Mutating a nanobody against a muconolactone isomerase domain protein

The starting design was a 120-residue nanobody, modelled against a largely helical face of a muconolactone isomerase domain-containing protein from Bacillales. All structures and binding effects here were computed, and none is an experimental finding.

Target sequence: MRFLVHVKIDPAASKEEIAELLPAEQTRFAELVEQGLINTFYLSHTRDEHWSLCIADSVDELKTALKSLPLYKFMKIEHTQLIDDTNQA

Starting design: EVQLVESGGGVVQPGRSLRLSCAASGFIFIAFKMHWVRQAPGKGLEWIGWINMWLQTKYNPSLKSLVTISRDDSTNTLYLQMNSLRAEDTAIYYCARPRGSSDDLSDFYWGKGTLVTVSS

A model of the two together, with the target as the first chain:
Amino acid sequence: MRFLVHVKIDPAASKEEIAELLPAEQTRFAELVEQGLINTFYLSHTRDEHWSLCIADSVDELKTALKSLPLYKFMKIEHTQLIDDTNQA
Amino acid sequence: EVQLVESGGGVVQPGRSLRLSCAASGFIFIAFKMHWVRQAPGKGLEWIGWINMWLQTKYNPSLKSLVTISRDDSTNTLYLQMNSLRAEDTAIYYCARPRGSSDDLSDFYWGKGTLVTVSS
């Protein structure tokens, strides 16, 4: 299943707490990319908002992966399931 | 296949500045922490620093005042700015990317390196 995921960091979140978590966020994000769950990734110029094409077996698998990100508690997440596209298989 | 290609090396005079580039392909560049490492003739590897997707940096304390790492995620390029170059900065300079969560340099993807010679 393919999902378009939009993540926005809550602007009210503590800058200090976010900065402390960023190294772990980088590590976990890179793991999800290497697993193939995150297929493409776009980051806003301000780096507080991003979009990705995610590939997961279910919505529950997608939600579990997103919850594993250290910054999850500061994220506003929207996802949309996409139709399968033969040029991406 | 991960590919890293360094460029910008050459012969420079002491006291000058030099910027090295690393062109990345075969992976989502923005998603990975990137490293610079160097090896002087007859010496072991010396880690220079890293930059992550959040633009946080960490440097080898002995080099911190002399180097700056940056990245251009729109062109998949990593940079190393070196200032006030000294003869002891003569080395092959490598860019490297971690493999998964490993912090073992032997597990990294490495570029071919670019030679910097600081000579009067």
């Amino acid at each position: 299943m393919r999902f378009l995921v939009h993540v926005k960091i809550d602007p009210a979140a503590s800058k200090e707490e976010i900065a402390e978590l960023l190294p772990a966020e980088q590590t976990r994000f890179a793991e999800l990319v290497e697993q193939g769950l995150i297929n493409t990734f776009y980051l806003s110029h301000t780096r507080d908002e991003h979009w990705s094409l995610c590939i997961a077996d279910s919505v529950d698998e997608l939600k579990t992966a997103l919850k594993s990100l250290p910054l999850y508690k500061f994220m506003k997440i929207e996802h949309t399931q996409l139709i399968d596209d033969t040029n991406q298989a | 296949e991960v590919q890293l290609v360094e460029s910008g090396g050459g012969v420079v005079q002491p006291g000058r500045s030099l910027r090295l580039s690393c062109a990345a392909s075969g992976f989502i560049f923005i998603a990975f922490k990137m490293h610079w490492v160097r090896q002087a003739p007859g010496k072991g590897l010396e880690w220079i620093g890293w930059i992550n997707m959040w633009l946080q940096t960490k440097y080898n304390p002995s080099l911190k005042s002399l180097v700056t790492i940056s990245r251009d995620d729109s062109t998949n390029t990593l940079y190393l700015q070196m200032n006030s170059l000294r003869a002891e900065d003569t080395a092959i300079y490598y860019c490297a990317r971690p493999r998964g969560s490993s912090d073992d340099l032997s597990d990294f993807y490495w570029g071919k390196g670019t030679l910097v010679t600081v000579s009067s």

Numbering is sequential along each chain, with no antibody scheme. In CDR1, Ile28, Ile30, Ala31 and Phe32 covered a hydrophobic patch formed by target Phe29, Ala30, Val33, Phe41 and Leu43. In CDR2, Met53 made backbone hydrogen bonds to target Gln26 and Arg47, and Trp54 lay against target Leu22 and Glu25. CDR3 reached target Glu31 and Glu34, while framework Asp73 formed a salt bridge with target Arg47. This design was the first reference, the running best against which each trial was compared.

Trial 1. Due to Q56L+R97N+R99N, the predicted interaction was undermined. Binder Gln56 had hydrogen-bonded to the backbone of target Ala19, which a leucine side chain cannot do. Binder Arg97 had formed a salt bridge with target Glu34, which binder Arg99 only grazed. The variant could not be placed reliably, and no single mutation could be blamed.

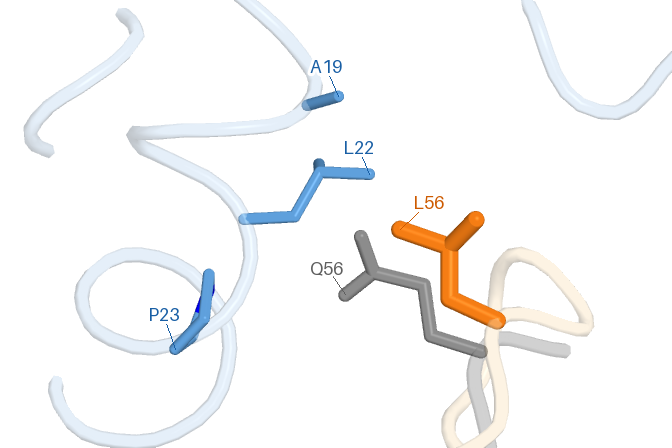
Q56L near target Ala19, Leu22 and Pro23, with the old side chain gray, the new one orange and target residues blue. The close-ups each come from a single predicted structure, whose polar contacts are dashed; the text goes by what most predictions agree on, which may be fewer bonds.

Trial 2. The takeaway for A31L+K33E+Q56E was that predicted binding deteriorated. Binder Ala31 had sat against target Phe29, and binder Lys33 against target Gln26. The mutations added bulk at the first site and negative charge at the other two, but the pose became too uncertain to show which mattered.

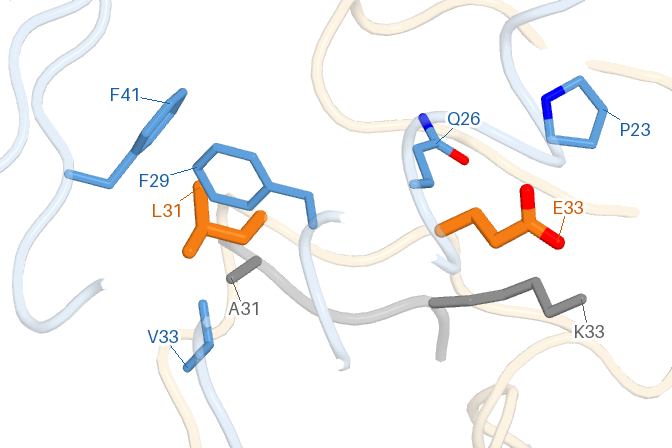
A31L and K33E near target Gln26, Phe29 and Phe41.

Trial 3. The binder was altered by W54I, and its modelled grip on the target loosened. Binder Trp54 had offered a broad, flat ring to target Leu22 and Glu25. The smaller, branched isoleucine probably could not cover that surface, although no dependable pose was available to check.

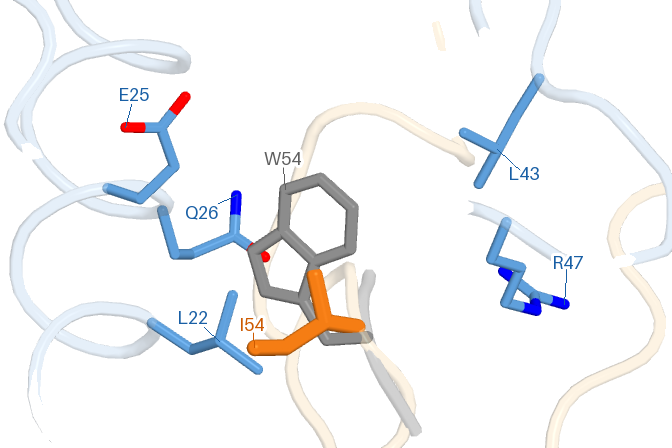
W54I, with the variant laid onto the earlier pose, near target Leu22, Glu25 and Arg47.

Trial 4. In this binder, R97H did not appreciably alter predicted binding. The salt bridge to target Glu34 disappeared, and binder His97 found no lasting contact in its place. That ion pair apparently contributed little, as often happens when water competes for both charges. The reference was kept.

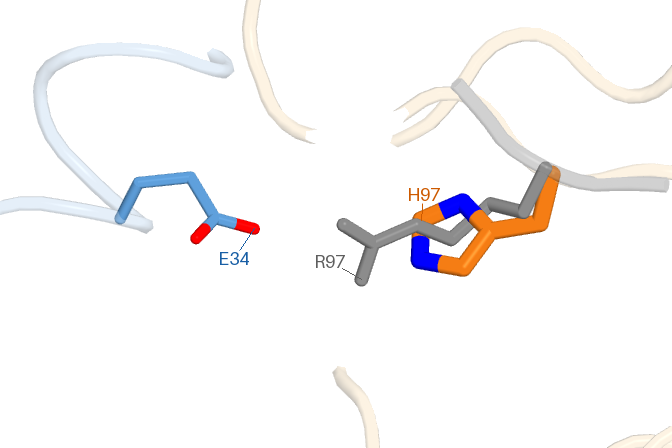
R97H beside target Glu34.

Trial 5. Introducing F32N+Q56V+G100Y decreased the binder's predicted affinity. Binder Phe32 had rested on target Ala30, Val33 and Glu34, and a small polar asparagine seemed a poor substitute. Valine could not keep the hydrogen bond of binder Gln56, and tyrosine may have disturbed the backbone bond from binder Gly100 to target Glu34. With the pose unresolved, these remained guesses.

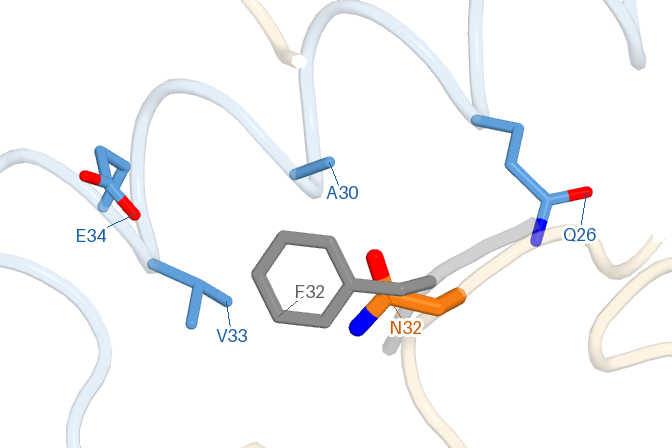
F32N near target Ala30, Val33 and Glu34.

Trial 6. With N52D+K58E+S101A, the predicted interaction was essentially undisturbed. Binder Asp52 only brushed target Gln26, where the asparagine had packed, and binder position 58 made no regular contact before or after. Binder Ala101 lost the serine's hydrogen bond to target Glu31 but still touched that residue. The mutations were not carried forward.

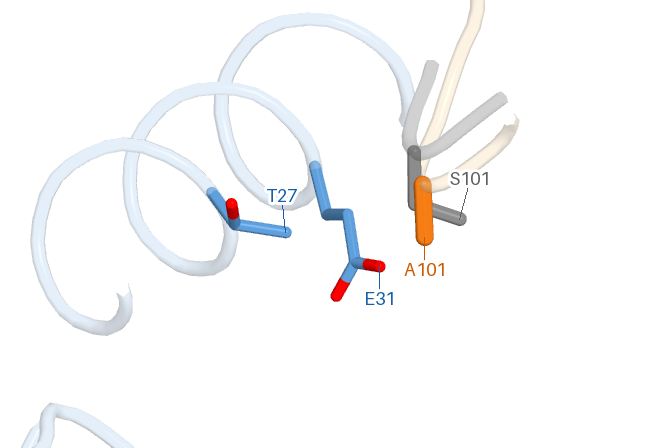
S101A near target Thr27 and Glu31.

Trial 7. The takeaway for I30V was that predicted binding improved. Binder Ile30 had touched target Phe41 and Leu43, whereas valine, one carbon smaller, touched only Phe41. It may have fitted the patch more comfortably, but the contacts alone did not explain the gain. This variant became the reference.

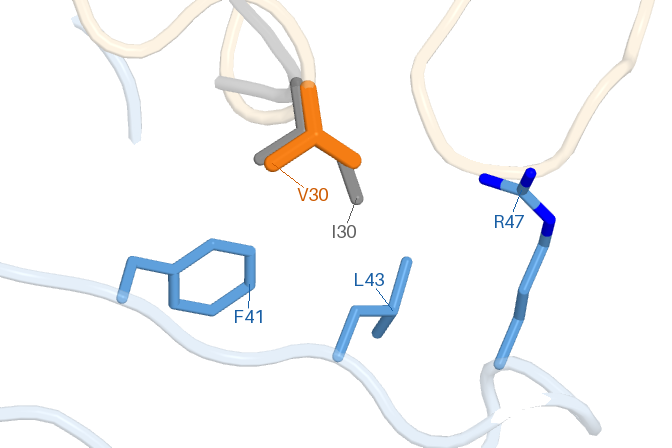
I30V near target Phe41, Leu43 and Arg47.

Trial 8. The binder was altered by A31R+S101A+D103R, and its modelled grip loosened greatly. A long, charged side chain replaced binder Ala31 beside target Phe29, and binder position 101 lost the hydroxyl that had bonded to target Glu31. Binder Asp103 had had no stable partner on the target. No convincing pose emerged.

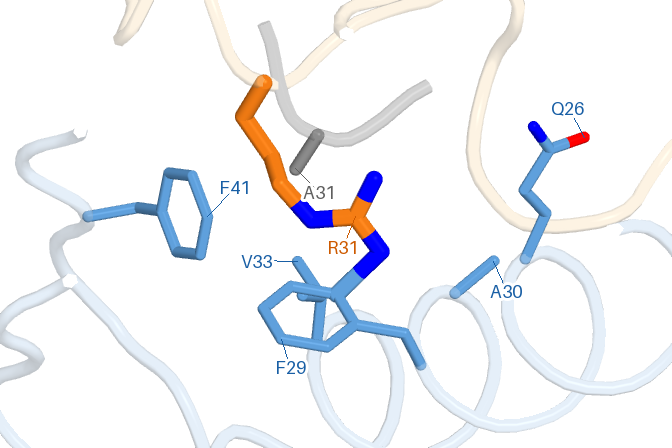
A31R near target Gln26, Phe29 and Val33.

Trial 9. In this binder, D103R alone reduced predicted binding. Neither aspartate nor arginine at binder position 103 held a contact with the target, so the contacts did not account for the loss. An indirect effect of the charge reversal on CDR3 was one possibility.

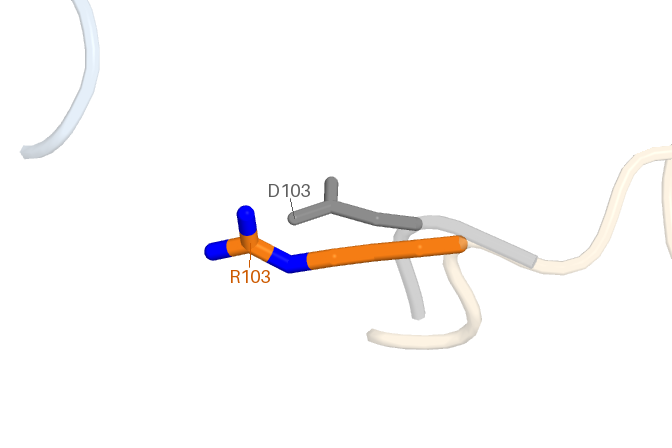
D103R, with no target residue close enough to be drawn.

Trial 10. Introducing Q56E decreased the expected affinity. In the reference, binder Gln56 lay against target Leu22. Glutamate has nearly the same shape, so the cost plausibly came from an unpaired charge beside a hydrophobic side chain, though the variant's placement was uncertain.

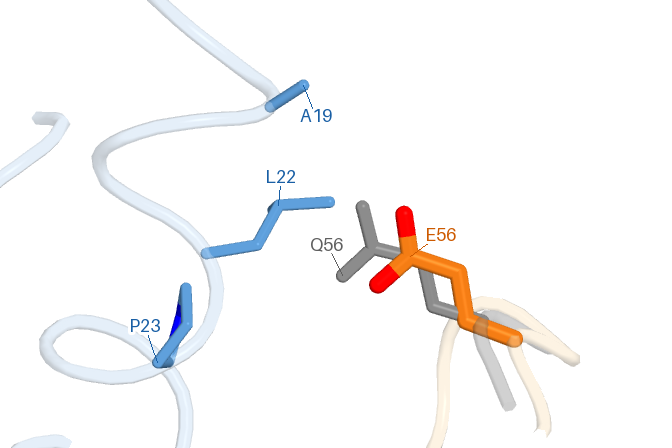
Q56E near target Ala19, Leu22 and Pro23.

Trial 11. Due to A31R alone, the predicted interaction was severely undermined. Binder Ala31 had fitted against target Phe29 while its backbone bonded to target Gln26. In these surroundings, arginine's bulk or charge apparently could not be accommodated, and no reliable pose remained. This mutation could have explained much of the loss in trial 8.

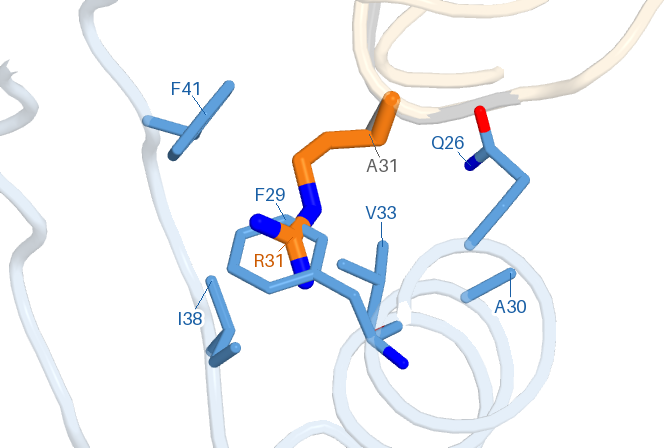
A31R, with the variant laid onto the earlier pose, near target Gln26, Phe29 and Phe41.

Trial 12. The takeaway for S101A was that predicted binding held about steady. Binder Ala101 traded the serine's hydrogen bond to target Glu31 for simple packing against it. As in trial 6, the hydroxyl seemed dispensable. The reference did not change.

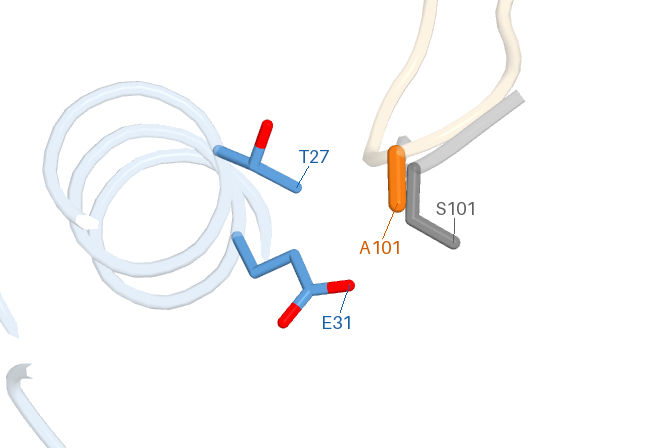
S101A beside target Thr27 and Glu31.

Trial 13. The binder was altered by I28T+F32Y+R97L, and its modelled grip became far looser. Binder Ile28 had contacted target Val33, Thr40 and Phe41, with binder Phe32 also resting on that valine. Since the salt bridge of binder Arg97 had been expendable in trial 4, suspicion fell on the two hydroxyls added at this hydrophobic patch. Neither was isolated, and the pose was indeterminate.

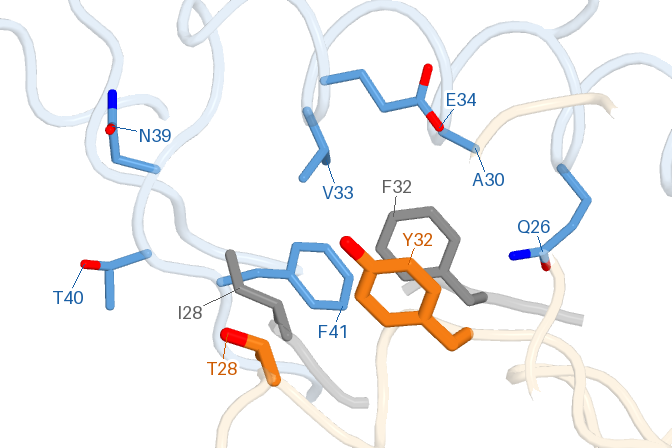
F32Y and I28T near target Ala30, Val33, Thr40 and Phe41.

Trial 14. In this binder, N52R+R97S+R99Q sharply reduced predicted binding. Binder Asn52 had sat against target Gln26, where a much longer arginine may not have fitted. Both CDR3 arginines near target Glu34 were also removed, and there was no trustworthy pose to help separate these effects.

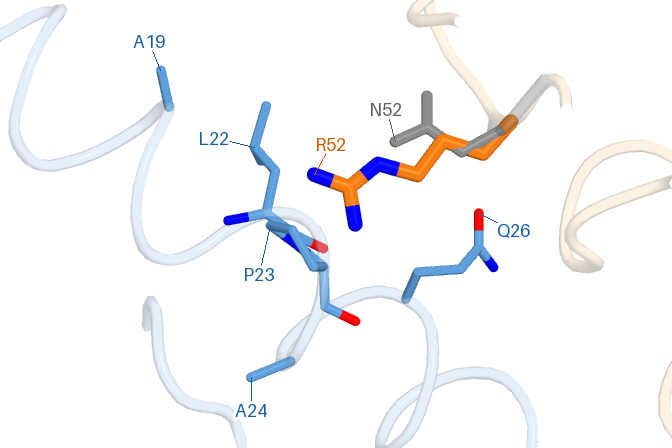
N52R, with the variant laid onto the earlier pose, near target Leu22, Pro23 and Gln26.

Trial 15. Introducing A31I+K33N+L55Y greatly decreased the computed affinity. The replaced binder residues had leaned on target Phe29, Gln26 and Arg47, respectively. Crowding at binder position 31 was again a candidate, but the complex was too poorly defined to confirm it.

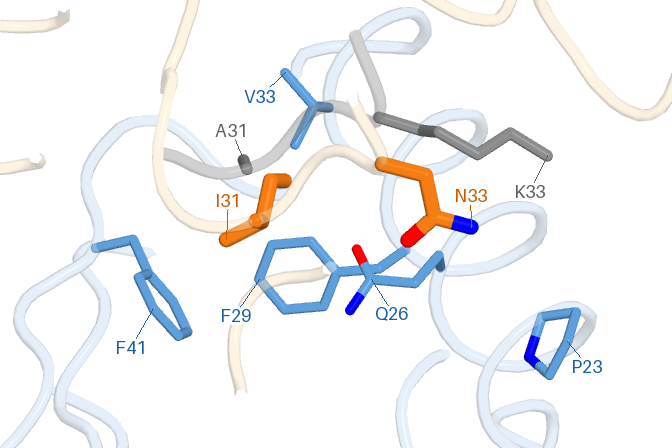
A31I and K33N near target Gln26, Phe29 and Phe41.

Trial 16. Due to A31R+K33E+D103R, the predicted interaction was strongly reinforced. The pose shifted, and binder Arg31 now lay along target Phe29 and Phe41 and formed a salt bridge with target Glu25. Binder Glu33 made a backbone hydrogen bond to target Gln26, where the lysine had only packed. Binder Arg103, at a previously idle position, reached target Pro23 and bonded to the backbone of target Ala19. Binder Phe32 moved from target Val33 and Glu34 to Gln26 and Phe29.

Both arginines had been unfavorable alone, and also together in trial 8. K33E therefore seemed to enable the new arrangement, perhaps by offsetting their positive charge, although it was never tested by itself. This variant became the reference.

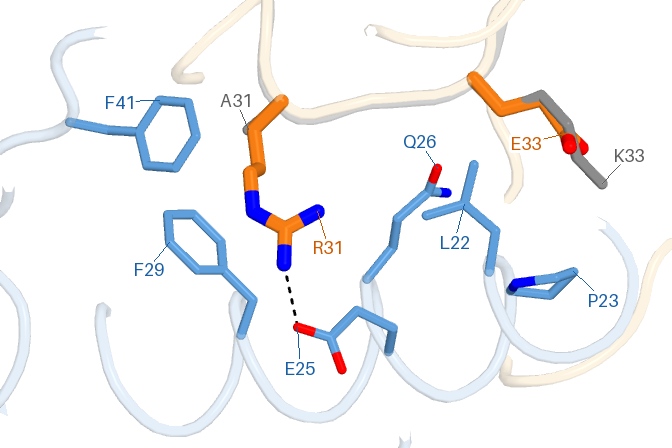
A31R and K33E, with the old binder laid onto the new pose, near target Glu25, Gln26, Phe29 and Phe41.

Trial 17. The takeaway for R103L was that predicted binding deteriorated steeply. Binder Leu103 still touched target Pro23 but could not hydrogen-bond to target Ala19, and binder Phe32 lost its contact with target Phe29. Packing alone appeared insufficient without arginine's charged, hydrogen-bonding tip.

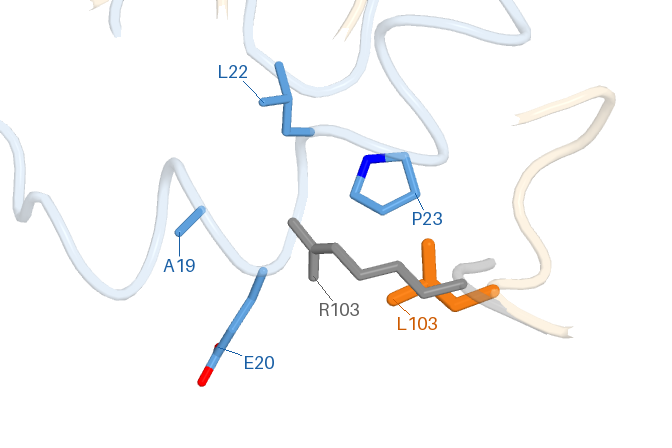
R103L near target Ala19, Glu20 and Pro23.

Trial 18. The binder was altered by R31A, and its modelled grip loosened. The salt bridge to target Glu25 was lost and the pose shifted, with binder Ala31 resuming its old contacts and binder Phe32 returning to target Val33 and Glu34. Binder Arg31 thus appeared to hold the newer pose in place, and it was retained.

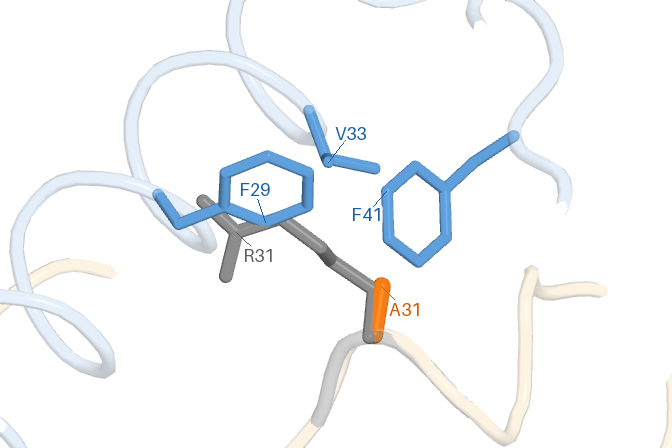
R31A, with the old binder laid onto the new pose, near target Phe29, Val33 and Phe41.

Trial 19. In this binder, Q56E+S101A+D107N boosted predicted binding. Binder Gln56 had only skimmed target Lys15, whereas Glu56 formed a salt bridge with it. Binder Ala101 stayed against target Ala24 but lost a backbone bond to target Thr27, and binder position 107 remained without a regular contact. The salt bridge was a plausible, though not isolated, source of the gain: Lys15 had not been a contact of the reference used in trial 10. All three mutations were kept.

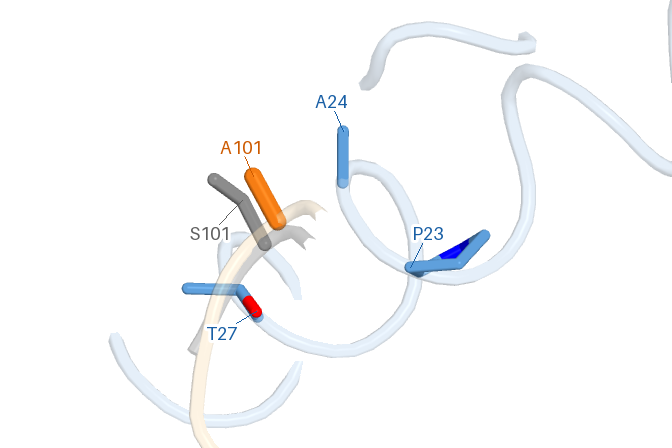
S101A near target Pro23, Ala24 and Thr27.

The best design overall came from trial 19. It carried I30V+A31R+K33E+Q56E+S101A+D103R+D107N, had a confidently modelled interface and was predicted to bind far better than the start.

Final design: EVQLVESGGGVVQPGRSLRLSCAASGFIFVRFEMHWVRQAPGKGLEWIGWINMWLETKYNPSLKSLVTISRDDSTNTLYLQMNSLRAEDTAIYYCARPRGASRDLSNFYWGKGTLVTVSS

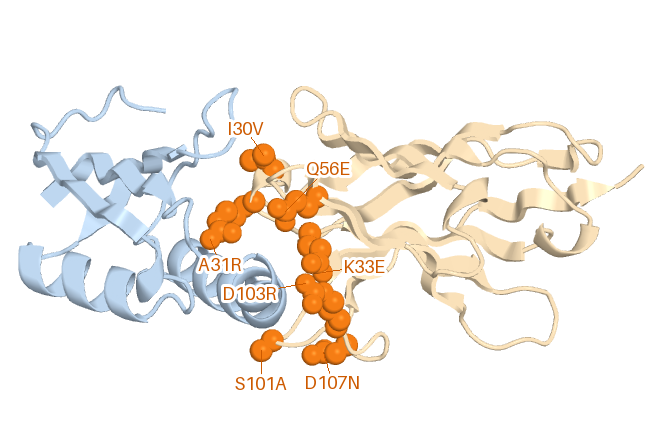
The whole final complex, with the target pale blue, the binder pale orange and side chains that differ from the start as orange spheres.

Against this target, the predictions favored hydrophobic cover for target Phe29, Phe41 and Leu43, supplied by binder Ile28, a compact Val30, Phe32 and Met53, together with a large aromatic at binder position 54 against target Ile18, Leu22 and Arg47. Around that core they favored charged side chains with partners: binder Arg31 with target Glu25, binder Arg103 with the backbone of target Ala19, and probably binder Glu56 with target Lys15. Binder Asp73 kept its salt bridge to target Arg47, though binder Arg71 put a like charge nearby; neither was varied.

The arginines at binder positions 31 and 103 were favored only as a set with binder Glu33, while the original side-chain bonds of binder Arg97 and Ser101 seemed to matter little. The predictions argued against replacing binder Trp54 or Arg103 with a smaller aliphatic residue, enlarging binder position 31 without the supporting mutations, and placing an acid at binder position 56 with no positive partner. Less certainly, they also disfavored polar groups at binder positions 28 and 32.